# Designing a nanobody against a DUF1653 domain-containing protein

Target sequence: MSHDLPPLIETPPGLYRHYKGQLYEVVGTARHSESLEPMTLYRALYGEKGLWVRPAAMFNEDVVIEGIRQPRFARQPD

Starting nanobody, numbered sequentially: QVQLQESGGGLVQPGGSLRLSCAASGTSISENIFGWYRQAPGKERELVASIFISGGTNYAESVEGRFTISRDNVKNTLYLQMNSLKPEDTAMYYCRDLVADSWGQGTQVTVSS

Predicted complex (target, then binder):
Amino acid sequence: MSHDLPPLIETPPGLYRHYKGQLYEVVGTARHSESLEPMTLYRALYGEKGLWVRPAAMFNEDVVIEGIRQPRFARQPD
Amino acid sequence: QVQLQESGGGLVQPGGSLRLSCAASGTSISENIFGWYRQAPGKERELVASIFISGGTNYAESVEGRFTISRDNVKNTLYLQMNSLKPEDTAMYYCRDLVADSWGQGTQVTVSS
């Protein structure tokens, strides 16, 4: 098996706002150890400030809410 | 209520160093995202450096390699170490809690020719 991994498409670390208004810090991006899928590691900036992961493609995608296309998570000035 | 108080500014010759401090209350330096900003006369306020909860940092291109942002979680204090100072670094320096959008009153840094 080759150890040539596809390029890791990273989510830039920093401050992000979810389209519902909540703020998050992106800590970084990693590969899922079994699927090799890029995963965005991020932290809620509210409540208990828990750590979460989701596929980087899903984190970085746009969503359509009431006919308006917008980022799922928008990079904020930081 | 968040309160931020900067100190450590002053007059320094080109090539010199200063360390700025920002004492915080009503917010936790380690549990929030903080930054240093500066504003020179007649210019817009610009982000100089930021530090994230993870400990990651970001720097303006004009100061990278010369300035270092850091924090002391026990003293609840944010720092900016400024080395190799240039006249272009002359400005009022402010600390900011980026999530609460709270600002200090500023400390003047003057790099004389």

Every structure and binding verdict here comes from computation, with no experimental measurement behind it.

## CDR2 and the target's E25 strand

Round 1 tries I33→L/S54→R/N58→P in the nanobody. I33 rests against target L15 and E25, S54 hydrogen-bonds to E25 and touches V27, and N58 grazes D78. Predicted binding is far weaker, with no reliable pose. Arginine may be too long for position 54, though proline could also distort CDR2.

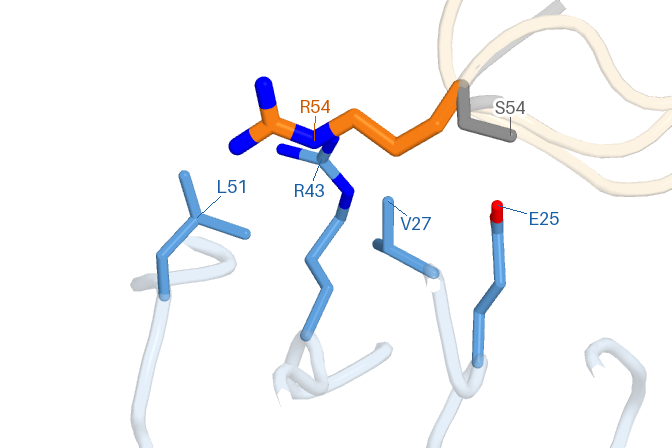
S54→R overlaid on the parent's pose near target E25 and V27, with the old side chain gray, the new one orange and target residues blue. Each close-up shows one of several predicted models, with close polar atoms joined by dashes; the text counts only contacts that most of the models share.

Round 2 is E31→L/I53→V/G56→A. The backbones of E31 and I53 hydrogen-bond to target K49 and E25 respectively, I53 also meets R43, and G56 has no lasting contact. Predicted affinity falls sharply. The complex is too uncertain to reveal which edit matters.

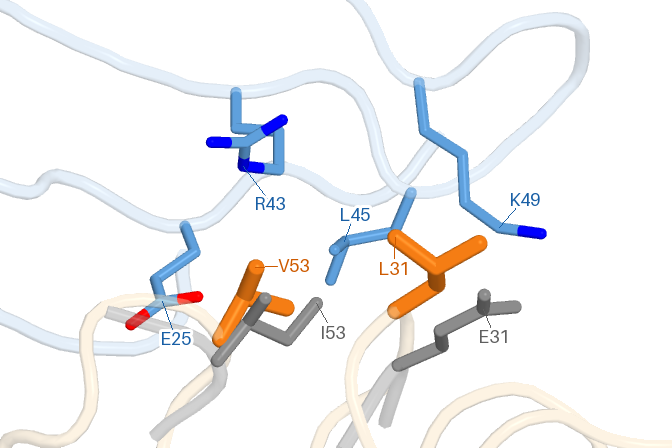
I53→V and E31→L near target E25, R43 and K49.

In round 3, I33→L/S54→F/L98→S revisits the residues beside target L15 and E25 and replaces a CDR3 leucine lying against target D78. This is a much poorer predicted binder, with no dependable placement. Losing serine's hydroxyl beside E25 is one plausible cost.

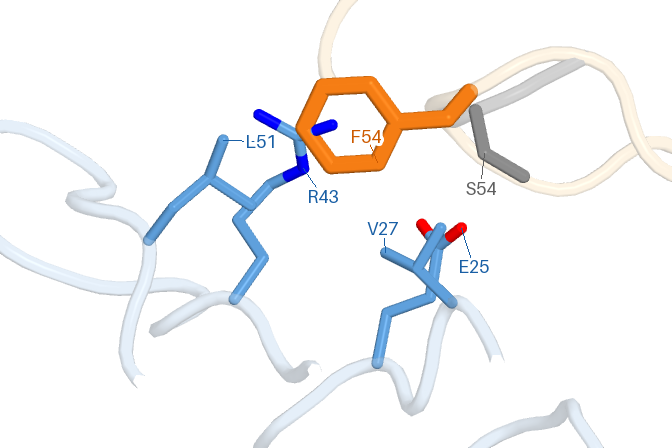
S54→F overlaid on the parent's pose beside target E25 and V27.

Round 4 brings S50→R/I53→L/L98→W. S50 hydrogen-bonds to the backbone of target D78, which L98 also touches, while I53 meets E25 and R43. The trio is predicted to weaken binding greatly. No pose is trustworthy, but two bulky newcomers might crowd the target's tail.

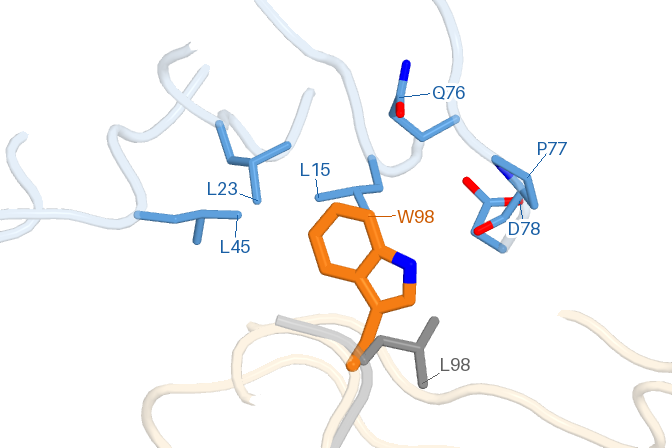
L98→W overlaid on the parent's pose near target P77 and D78.

Round 5, F52→Y/S54→R/N58→F, stays within CDR2. F52 lies against target G14, E25 and D78, S54 bonds to E25, and N58 brushes D78. Predicted affinity drops steeply and the pose becomes uncertain. S54→R recurs from round 1, which casts suspicion on it without isolating it.

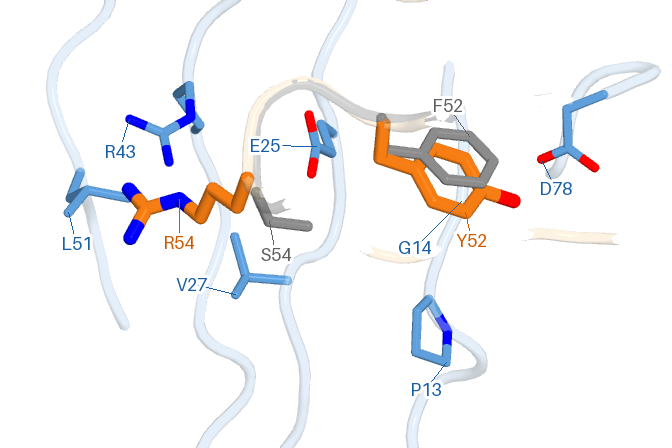
F52→Y and S54→R overlaid on the parent's pose near target G14, E25 and V27.

Round 6 makes S54→G/N58→G/L98→D, changing the serine bonded to target E25 and two neighbors of target D78. Predicted binding is much weaker, without a credible pose. Glycine lacks serine's hydroxyl, and aspartate at 98 may repel D78.

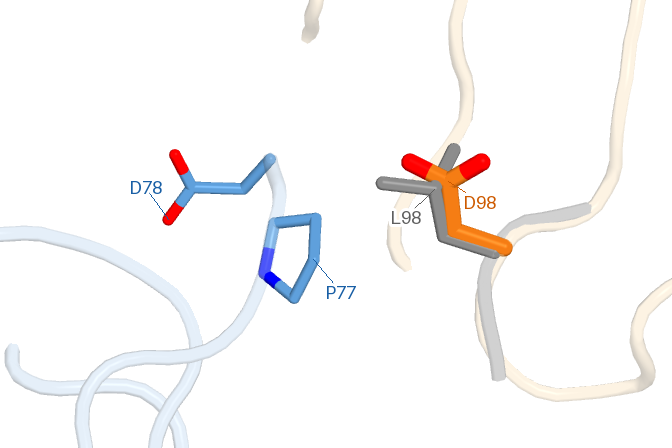
L98→D overlaid on the parent's pose beside target P77 and D78.

## The target's tail and K49 loop

Round 7 tests G56→Y/N58→K/L98→R. G56 has no steady partner, N58 skims target D78, and L98 leans against it. The combination is predicted to strengthen binding and becomes the parent sequence.

Y56 now rests on target P13. K58 and R98 both form salt bridges with D78, and R98 hydrogen-bonds to the backbone of target P77. Binder Y37 reaches D78 and F52 reaches target L15, while S50 and F52 let go of D78. Positive charge probably suits the acidic tail, even with K58 near target R75, though no single edit can claim the gain.

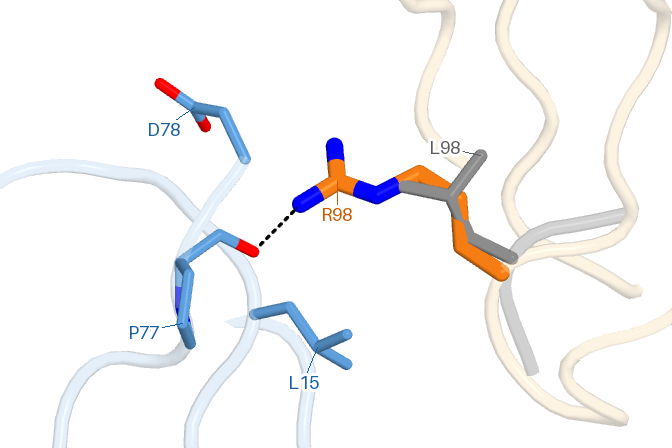
L98→R beside target L15, P77 and D78.

Round 8 applies E31→L/I53→L/R98→A to residues that engage target K49, E25 and R43, and P77 and D78, respectively. The result is a far poorer predicted binder that cannot be placed reliably. Alanine cannot supply arginine's salt bridge, which may be part of the cost.

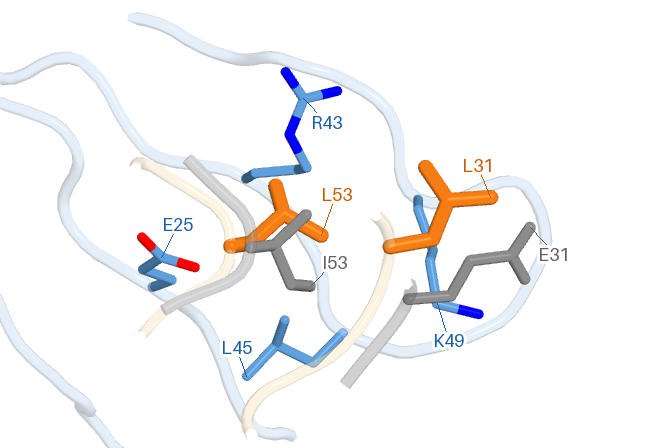
I53→L and E31→L near target E25, R43 and K49.

Round 9 makes one edit, R98→K, at the arginine holding target P77 and D78. Predicted affinity falls. Lysine touches D78 but keeps neither the salt bridge nor the P77 bond. Binder F52 and V99 lose target L15 and L45, although E31 gains a salt bridge to target K49. Charge alone seems insufficient: arginine's longer reach and flat hydrogen-bonding tip probably matter.

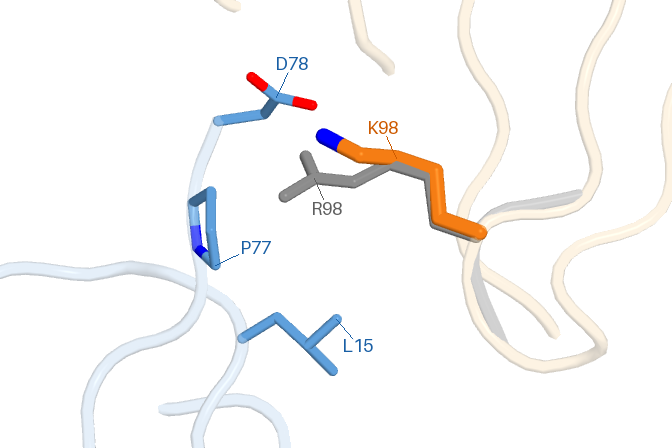
R98→K near target P77 and D78.

In round 10, N32→G removes a side chain that only grazes target K49. Predicted binding is about the same, and the parent sequence stays. Glycine makes no lasting contact, and binder E31 and V99 lose their holds on target K49 and L45, suggesting some slack here.

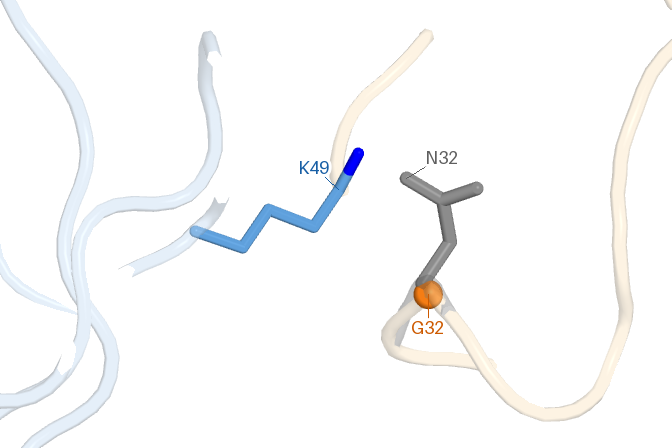
N32→G beside target K49.

## The surface around target L15 and L45

Round 11 trims three isoleucines with I29→V/I33→V/I53→V. I29 has no regular partner, I33 now touches target L15 and L45, and I53 meets E25 and R43. Predicted affinity rises, making this the parent sequence.

V29 stays uninvolved, V33 keeps only L45, V53 retains isoleucine's contacts, and binder K58 and R98 sit less snugly against target D78. These contacts do not explain the gain. Valine at 53 is evidently tolerable here, despite round 2.

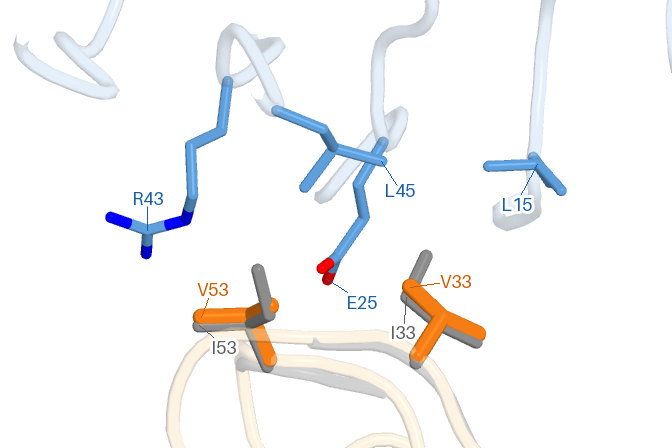
I53→V and I33→V near target L15, E25, R43 and L45.

Round 12, F52→H, changes the ring covering target G14, L15 and E25. The edit is predicted to diminish binding. Histidine touches the same residues, but binder V33 loses target L45. Perhaps this smaller ring covers the surface less well without adding hydrogen bonds to compensate.

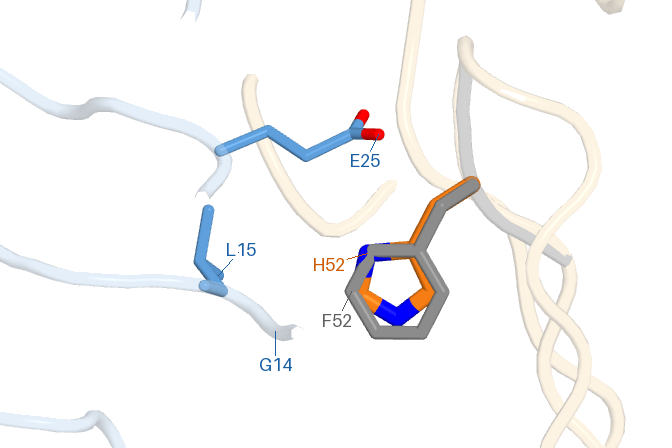
F52→H against target G14, L15 and E25.

Round 13 combines V33→Q/V53→H/R98→K. V33 touches target L45, V53 meets E25 and R43, and R98 now lies against L15 while bonding to P77. Predicted binding is far weaker, and no convincing pose emerges. Lysine was already costly alone, and larger polar replacements for the valines may compound that.

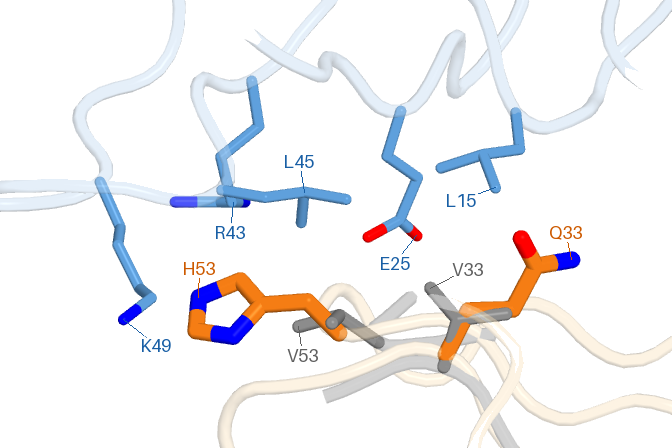
V53→H and V33→Q near target E25, R43 and L45.

Round 14 is F52→P/V53→I/Y56→I. F52 covers target G14, L15 and E25, V53 adjoins E25 and R43, and Y56 sits on P13. This is a poorer predicted binder. P52 only skims E25 and I56 loses P13, while I53 adds target L45. Binder S54 trades its side-chain bond to E25 for one to R43. Lost aromatic coverage likely outweighs the additions.

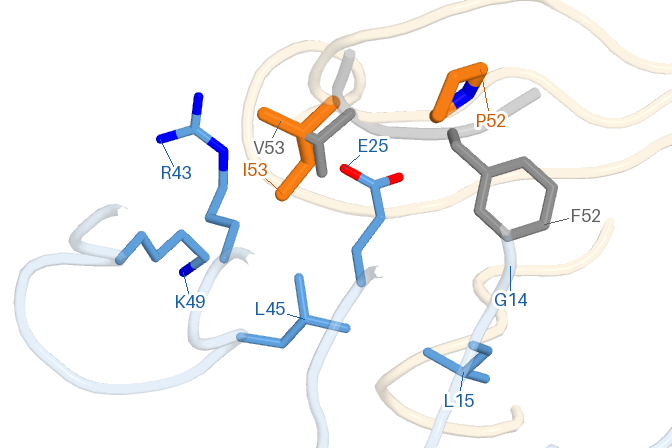
V53→I and F52→P near target G14, L15, E25 and R43.

Round 15 tries R98→Y alone, at the residue spanning target L15 and P77. Predicted affinity plunges, leaving no reliable pose. A rigid, neutral ring apparently cannot stand in for arginine beside the acidic tail.

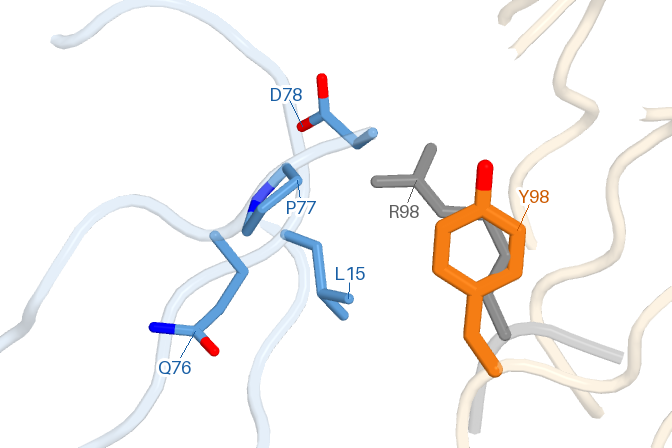
R98→Y near target L15, P77 and D78.

Round 16 puts F52→Q over target G14, L15 and E25. Predicted binding is essentially unchanged, so phenylalanine stays. Glutamine gives up L15 but hydrogen-bonds to the backbones of target G14 and V26. Binder V53 and R98 gain contact with E25 and D78, while S54 loses its side-chain bond to E25. The new bonds plausibly offset the missing ring.

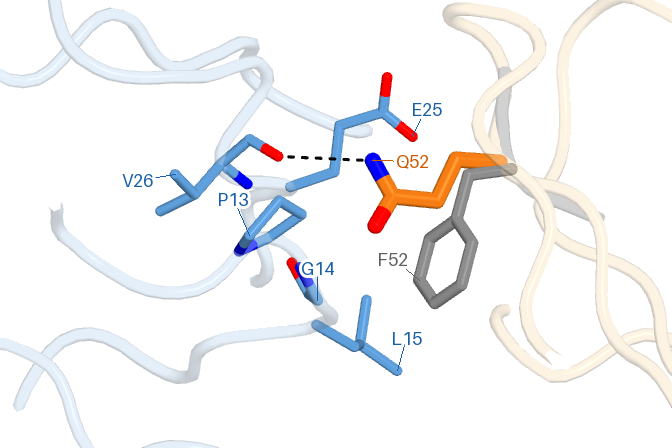
Q52 replacing F52 near target G14, E25 and V26.

## Around target K49 and D78

In round 17, E31→M replaces a glutamate that now only brushes target K49. The edit is predicted to boost binding and joins the parent sequence. M31 lies against K49 and hydrogen-bonds to it through the backbone. Flexible, unbranched methionine may fit along lysine's hydrocarbon stem; leucine, tried only alongside other edits, offers no clean comparison.

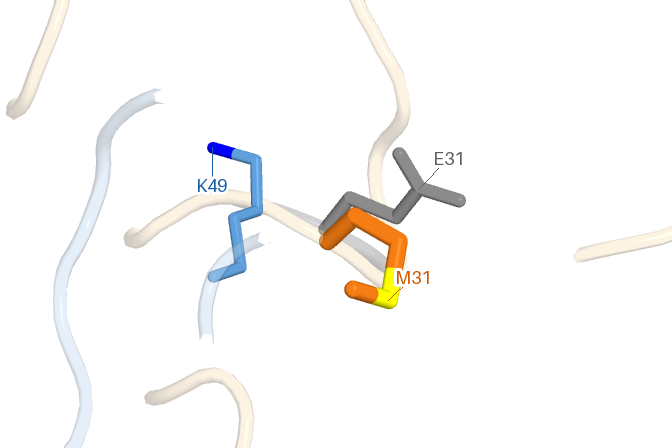
E31→M beside target K49.

Round 18 makes S54→E/K58→A/R98→S. S54 bonds to target E25, K58 forms a salt bridge with D78, and R98 contacts L15 and P77. Predicted binding is much weaker, with no dependable pose. Placing an acid beside E25 while removing positive charge near D78 is a likely explanation.

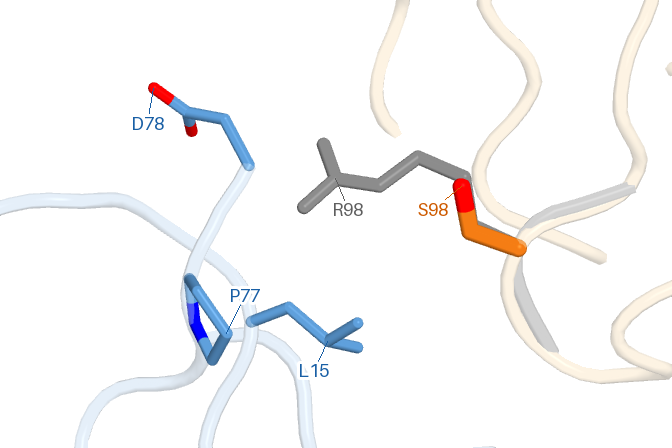
R98→S overlaid on the parent's pose near target L15, P77 and D78.

## What this target wants

The best design comes from round 17 and carries I29→V/E31→M/I33→V/I53→V/G56→Y/N58→K/L98→R. It is a far better predicted binder than the start, with a moderately confident interface.

Final sequence: QVQLQESGGGLVQPGGSLRLSCAASGTSVSMNVFGWYRQAPGKERELVASIFVSGYTKYAESVEGRFTISRDNVKNTLYLQMNSLKPEDTAMYYCRDRVADSWGQGTQVTVSS

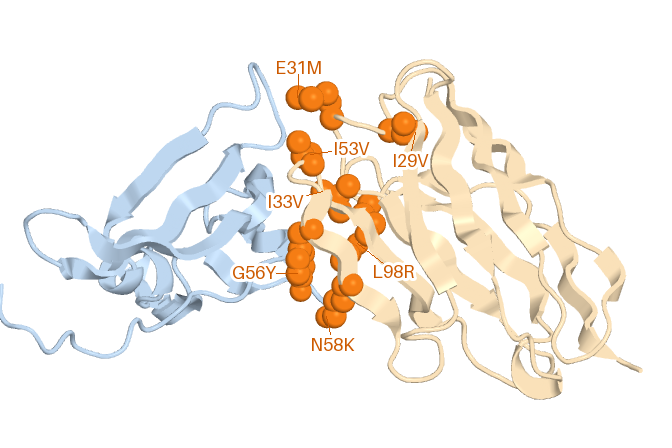
The final complex, with the target pale blue, the binder pale orange and side chains changed from the start as orange spheres.

The predictions favor arginine at binder position 98, against target L15 and P77, and lysine at 58, paired with target D78, which framework Y37 and L47 also touch. At target E25 they favor V53's backbone bond and a small hydroxyl at 54. Position 52 takes phenylalanine for coverage or glutamine for backbone bonds, while Y56 covers target P13. In CDR1, they favor methionine at 31 against target K49 and valine at 33 against L45. Support for the choices at 33, 53, 54, 56 and 58 comes only from combined edits.

The predictions argue against replacing R98, even with lysine, and against histidine or probably proline at 52. Acids facing target E25 or D78 look risky too, as does any change to S54: every variant lacking that serine is a far poorer predicted binder.